Tuning a minibinder against a bacterial DNA-binding protein

We start with a 71-residue, three-helix minibinder that lies across a DNA-binding protein from Pseudomonadota, touching it with all three helices. The structures are models, and every effect on binding comes from a calculation, with nothing measured at the bench.

The target sequence: MQPPVEFSRPVDLRALPRQQVDLVANKTERAALARRFFIVSIDALKATATVEETDRGVEVRGTITAILVQSCAISAEDFPVRIASDYRLRFVPEDEYEAAMQAAGDEVELAADDLDTIAYSGSTLDLGEAIAQTLALEIDPFAEGPGADAARAEYGLSTPEDSGPFAALKSLQTKKS

The starting binder: SAKELEAYRRYKKKNKNVLKSIKKRLGLSDSQFRKIIIEPFQLAERLGVKSPNSLLKLFEKVAKEKGIIPR

Co-folded model of the target and the binder:
């Protein structure tokens, strides 16, 4: 059984929109996406999409704006996050996508023109799901809120420099000082 | 989880060239890559993202979090 699509805005390949499309997530859709993304809430999510058919697939570009609430990775306190970004992506038929990946040899070209690729099957494209995947990548899963430094000091946690692979080097450098 | 590890193994079997390209793009040694290779797939499963570019971005986020590459 496949899970339900939280934010679905299907577009028929035979009737691609000719003008910019505005996409606004409702309360139910935002709640479902927040659960999917493991964040506290999405207070607002809207996007624009301009769709263009090309010989290499259907390209979509536009903007995403969102107001999220995340839980600080260190202090566990909730804090707001604002997302505002431009995006570009390309829908490619799944069989063509699979064939291109197999034909690429030892290496594939990654992010050559900042254009992400989404495989689709059938005759519809889901602009909502594409926006959701794009938004997911803008969210920092390790986000720290304004209370993170104070929480580190209270619990004895250190900066990544003090606890990561640099900790041994930093200890040596401190002794020199 | 076992489910996430199995998803990684299937992806690796079909997409060695993608993983090689990600490793190269981020400038990771074999040792560094092995240390972080599972967590990006766990994130991808949670977030519902599948593309090679999406996976590259998740590898980058994990590598920065672990201090392997600069933030």
């Amino acid at each position: 059984m496949q899970p339900p699509v939280e934010f679905s805005r299907p577009v028929d390949l035979r009737a691609l929109p000719r003008q910019q499309v505005d996409l606004v997530a409702n309360k139910t859709e935002r709640a479902a996406l927040a659960r999917r993304f493991f964040i506290v809430s999405i207070d607002a999510l809207k996007a624009t999409a301009t769709v263009e058919e090309t010989d290499r697939g259907v390209e979509v570009r536009g903007t995403i704006t969102a107001i999220l609430v995340q839980s600080c990775a260190i202090s566990a306190e909730d804090f707001p996050v604002r997302i505002a970004s431009d995006y570009r992506l390309r829908f490619v038929p799944e069989d063509e996508y699979e064939a291109a990946m197999q034909a690429a040899g030892d290496e594939v070209e990654l992010a050559a023109d900042d254009l992400d690729t989404i495989a689709y099957s059938g005759s519809t494209l889901d602009l909502g799901e594409a926006i959701a995947q794009t938004l997911a990548l803008e969210i920092d899963p390790f986000a720290e809120g304004p209370g993170a430094d104070a929480a580190r000091a209270e619990y004895g946690l250190s900066t990544p420099e003090d606890s990561g692979p640099f900790a041994a080097l930093k200890s040596l450098q401190t002794k020199k000082s | 989880s076992a489910k996430e590890l199995e998803a990684y193994r299937r992806y690796k079997k079909k997409n060695k060239n993608v993983l090689k390209s990600i490793k190269k793009r981020l400038g990771l040694s074999d040792s560094q890559f092995r240390k972080i290779i599972i967590e990006p797939f766990q994130l991808a499963e949670r977030l519902g993202v599948k593309s090679p570019n999406s996976l590259l971005k998740l590898f980058e986020k994990v590598a920065k979090e672990k201090g392997i590459i600069p933030r």

The binder's first helix follows an acidic target loop, where its Asn17, Ser21 and Arg25 hydrogen bond to the backbone. From the second helix, Leu43 rests on target Pro141, and Leu47 on target Phe37 and Ala136. A short loop leads into the third helix, which meets target Asp116, Leu137 and Phe142. This design is our first baseline, and each variant is built on the best design so far.

We begin with N17E/G48D/N53P, and predicted binding is greatly reduced. The model finds no reliable placement for the binder, so we can only reason from the old contacts. Glu17 would bring negative charge beside target Asp106 and Glu107, and Pro53 could not donate the hydrogen bond that Asn53 makes to the target backbone at Ala111. We keep the baseline.

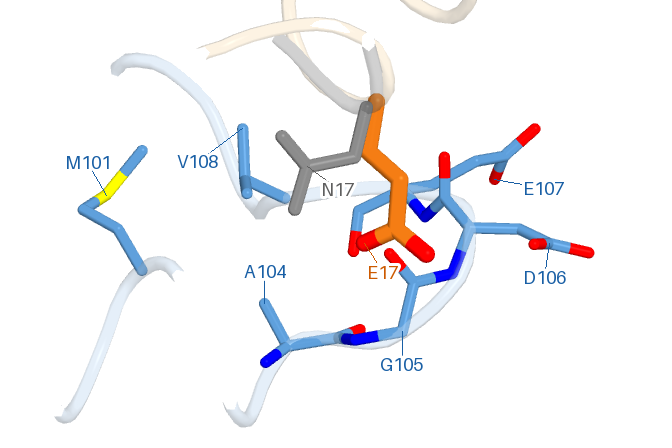
N17E, overlaid on the earlier pose near target Met101 and Ala104 through Val108, with the old side chain gray, the new one orange and target residues blue. Dashes in these pictures mark polar contacts in a single prediction; the text goes by what most predictions agree on, which may be fewer bonds.

Next is E65H, which greatly improves predicted binding. Binder residue 65 lies against target Phe142 both before and after. A histidine ring is plausibly a better partner for that aromatic side chain than a charged carboxylate, though the contacts alone don't explain so large a gain, and the first helix even loses some. This becomes the baseline.

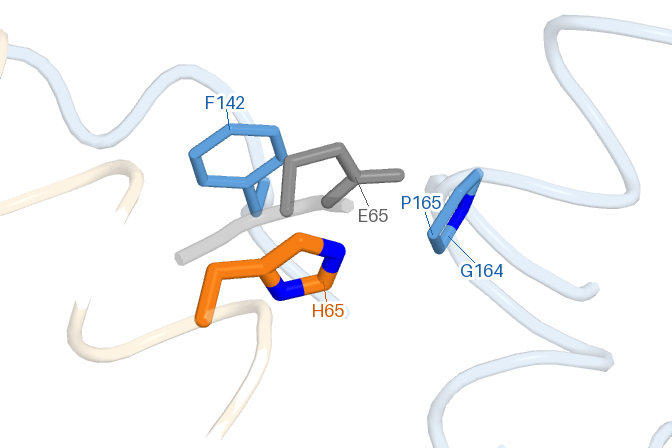
E65H beside target Phe142, Gly164 and Pro165.

With N17H/I22M/R25N, predicted binding is sharply reduced. His17 still reaches the target loop, but Met22 gives up a marginal contact with target Leu110, and Asn25 loses both the packing and the backbone hydrogen bond that arginine made there. Asparagine is probably too short, although the mutations aren't tested separately. We set them aside.

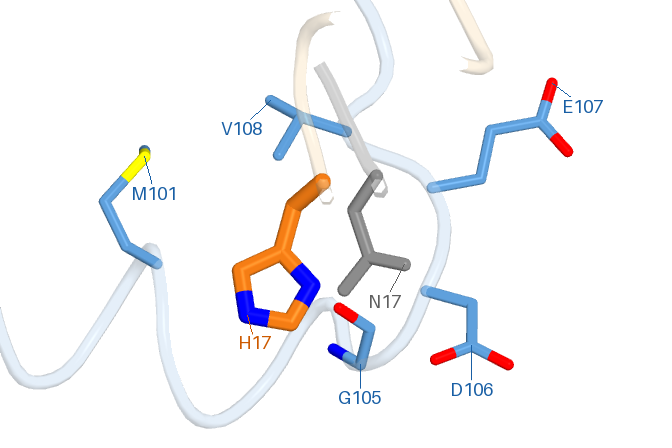
N17H beside target Met101 and Gly105 through Val108.

For R25H/L47K/L56Q, predicted binding is heavily reduced, and no dependable pose emerges. The binder's Arg25 and Leu56 both lean on target Leu110 in the baseline, while its Leu47 sits against target Phe37 and Ala136. Polar or charged replacements for those leucines would likely suit such greasy surfaces poorly. Nothing carries forward.

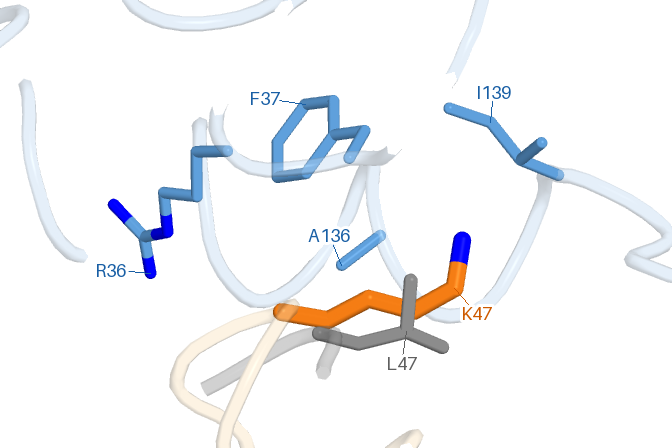
L47K with target Arg36, Phe37, Ala136 and Ile139.

K20H/S54V/K66R leaves predicted binding essentially unchanged. His20 adds hydrogen bonds to target Glu107. Val54 trades serine's hydrogen bond with target Asp116 for packing on Ala136, and Arg66 only grazes target Glu161. The pose shifts and other contacts come and go, so gains and losses may cancel. The baseline stays.

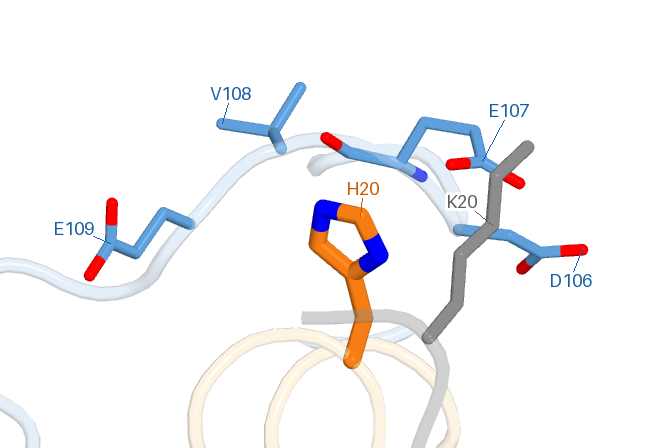
K20H next to target Asp106 through Glu109.

Now take Q42M/R46Q/G48K: predicted binding is improved. Met42 reaches target Phe166 and Leu169, where glutamine had no lasting contact. Gln46 exchanges arginine's packing on target Phe38 for contact with Arg36 and Phe166, and hydrogen bonds to the backbone of Arg35 and Arg36. Where glycine barely met the target, Lys48 forms a salt bridge with Glu6 and lies along Arg36. Any of these could contribute, and all three enter the baseline.

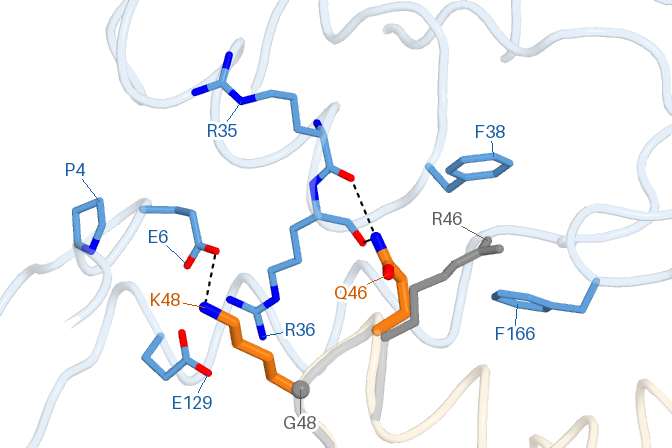
G48K and R46Q among target Pro4, Glu6, Arg35, Arg36, Phe38, Glu129 and Phe166.

The variant N17H/I22M/R34W reduces predicted binding. His17 loses asparagine's hydrogen bond to target Gly105 and settles against Met101, Asp106 and Val108. Neither Met22 nor Trp34 holds a contact, and the binder's second helix loses its packing on target Phe166 and Leu169. N17H and I22M have now shared two setbacks, but we can't tell which matters. The variant is dropped.

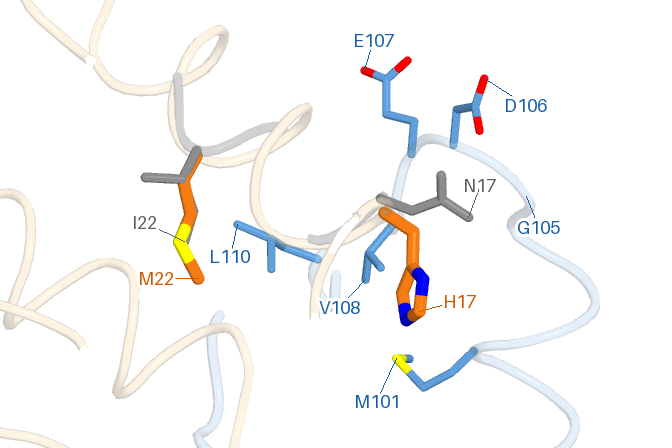
N17H and I22M with target Met101, Gly105 through Val108, and Leu110.

With E39I alone, predicted binding is about the same. Glutamate only brushes target Phe142, Phe166 and Gln173, and isoleucine only brushes Phe142. The binder's Met42 and Leu43 again lose their packing around target Phe166, which suggests that this patch is dispensable. We stay with Glu39.

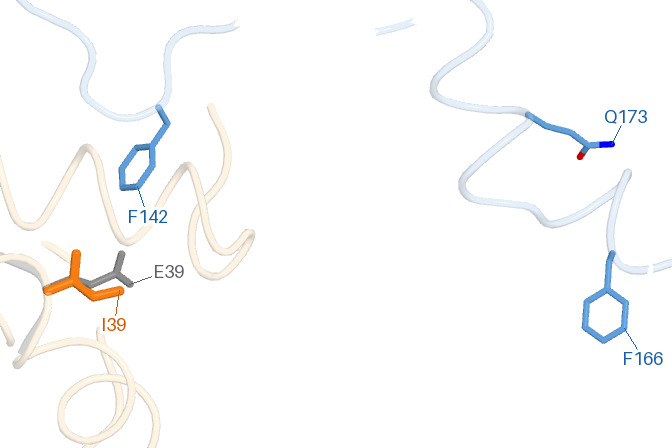
E39I near target Phe142, Phe166 and Gln173.

Predicted binding for Q46R/K48G/V49I/P52A is greatly reduced. Arg46 retains the hydrogen bonds to the target backbone, but Gly48 gives up the salt bridge to target Glu6. Ile49 moves from target Gln133 to Leu137, and Ala52 loses proline's packing on target Tyr97, Met101 and Val108. The lost charge pair and lost packing are both plausible causes. The baseline holds.

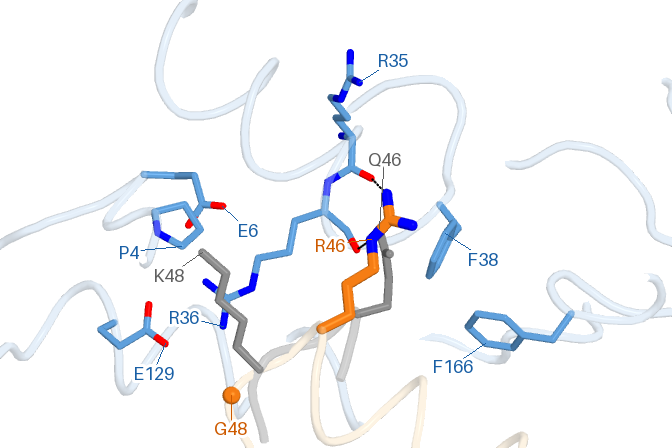
Q46R and K48G with target Pro4, Glu6, Arg35, Arg36, Phe38, Glu129 and Phe166.

R34S/E39A/L47F brings no real change in predicted binding. Ser34 is clear of the target, and Ala39 touches target Phe166. Phe47 does what leucine did, packing on target Phe37 and Ala136 with its backbone bonded to Arg36. That site seems to accept either hydrophobic side chain. We keep the baseline.

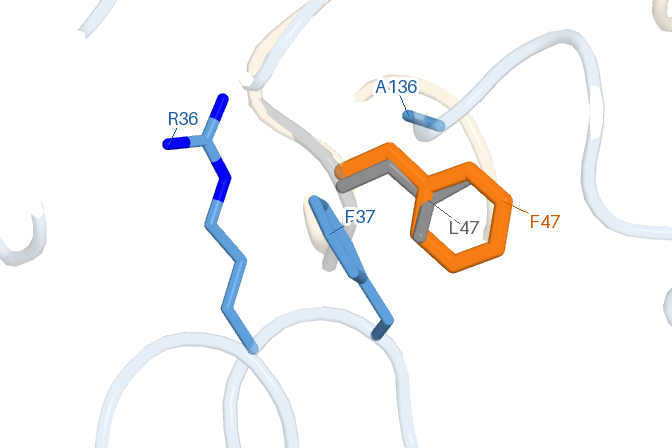
L47F against target Arg36, Phe37 and Ala136.

Then comes A7I/V18I/R34N, and predicted binding is improved. Ile18 touches target Met101 and Val108 just as valine did, while Ile7 and Asn34 make no stable contact. The binder's Pro52 actually loses packing, so the contacts don't account for this result. The variant is our new baseline.

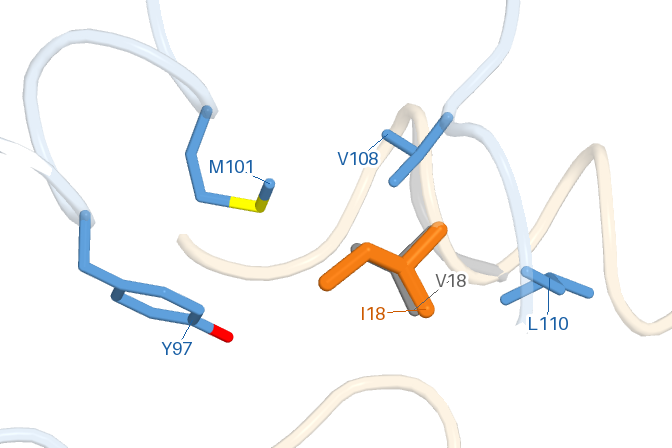
V18I with target Tyr97, Met101, Val108 and Leu110.

I18V/S51T/L56Y/E60I improves predicted binding. Thr51 hydrogen bonds to target Asp116, which serine scarcely reached in the baseline. Tyr56 covers target Leu110 and Ala111, where leucine had only a glancing contact with Leu110. Val18 keeps target Val108 but lets go of Met101, and Ile60, like the glutamate before it, stays off the target. Thr51 and Tyr56 look the likeliest contributors, though neither is isolated. All four carry forward.

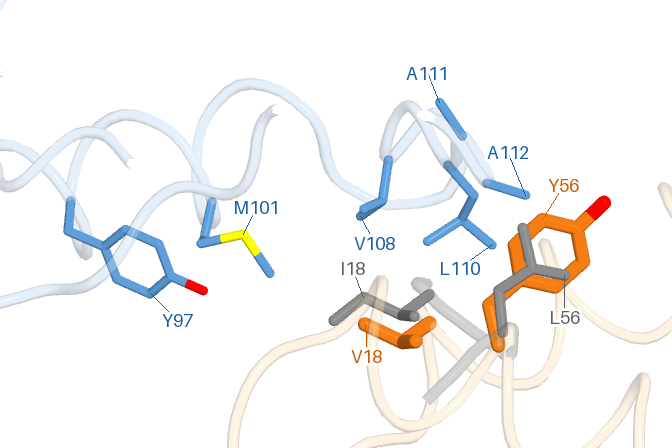
I18V and L56Y with target Tyr97, Met101, Val108 and Leu110 through Ala112.

With N17Y/T51K/V62Q, predicted binding is severely reduced, and the model cannot settle on a pose. In the baseline, the binder's Asn17 fits against target Gly105 and Asp106, its Thr51 bonds to Asp116, and its Val62 packs on Phe142. Lysine might seem a natural partner for Asp116, but it may be too long here, and glutamine would make the Phe142 contact more polar. We discard the variant.

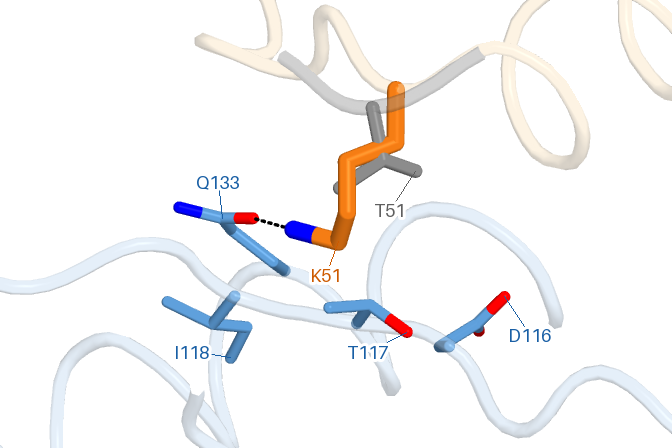
T51K near target Asp116, Thr117, Ile118 and Gln133.

E39W/K48E/N53D greatly reduces predicted binding. Trp39 packs on target Phe166, where glutamate now lay on Phe142. Glu48 replaces the salt bridge to target Glu6 with a like-charge pairing. Asp53 keeps its hydrogen bond to target Ala111 but sits near Asp116, and the binder's Thr51 loses its hold on that residue. Repulsion is a reasonable inference, and the baseline stands.

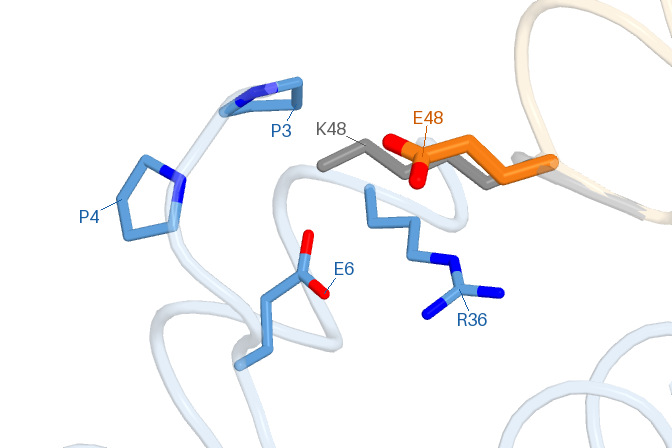
K48E beside target Pro3, Pro4, Glu6 and Arg36.

For N17Y/L43V/H65N, predicted binding is greatly reduced. Tyr17 keeps target Gly105 but swaps Asp106 for Gln102, and the shorter Val43 no longer reaches target Pro141. In this baseline His65 packs on target Phe142, Pro160 and Ser163 and hydrogen bonds to the latter two, whereas Asn65 retains only Phe142. That fits a special role for histidine, though the other mutations may share the blame. We keep the baseline.

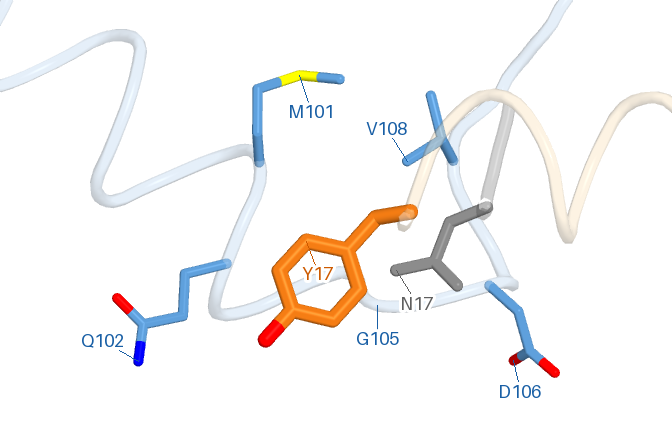
N17Y with target Met101, Gln102, Gly105, Asp106 and Val108.

The best design is therefore the one that I18V/S51T/L56Y/E60I produced. Relative to the start it carries A7I/R34N/Q42M/R46Q/G48K/S51T/L56Y/E60I/E65H. Its predicted binding is greatly improved, and its interface is modelled with confidence.

Its sequence: SAKELEIYRRYKKKNKNVLKSIKKRLGLSDSQFNKIIIEPFMLAEQLKVKTPNSLYKLFIKVAKHKGIIPR

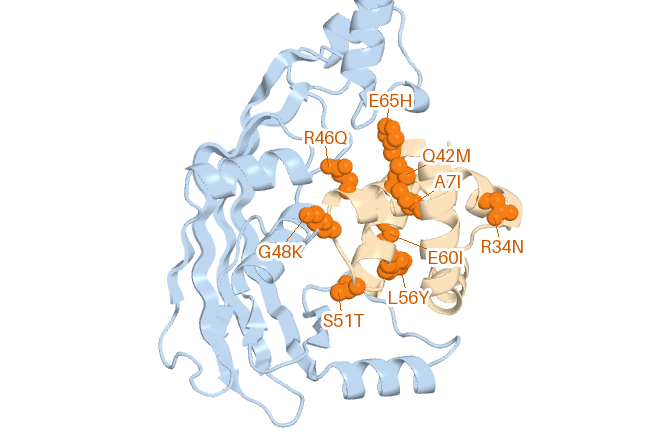
The final complex, with the target pale blue, the binder pale orange and side chains that differ from the start as orange spheres.

So what does this target want? The predictions most clearly favor histidine at binder position 65, against target Phe142, Pro160 and Ser163, since that is the one gain traced to a single mutation. The remaining preferences are inferred from mutations made in groups. They point to Lys48 facing target Glu6, Gln46 bonding to the backbone near target Arg36, a small hydroxyl side chain such as Thr51 at target Asp116, and Tyr56 with the long Arg25 on target Leu110. They also favor hydrophobic packing from the binder's Leu43, Pro52 and Val62, and from leucine or phenylalanine at 47.

The predictions argue against acidic residues at binder positions 17, 48 and 53, all close to target carboxylates, and against shortening the side chains at 25 and 43 or making the hydrophobic contacts polar. Asn17 is safest left alone, since every variant that replaces it has reduced predicted binding, though always with other mutations alongside.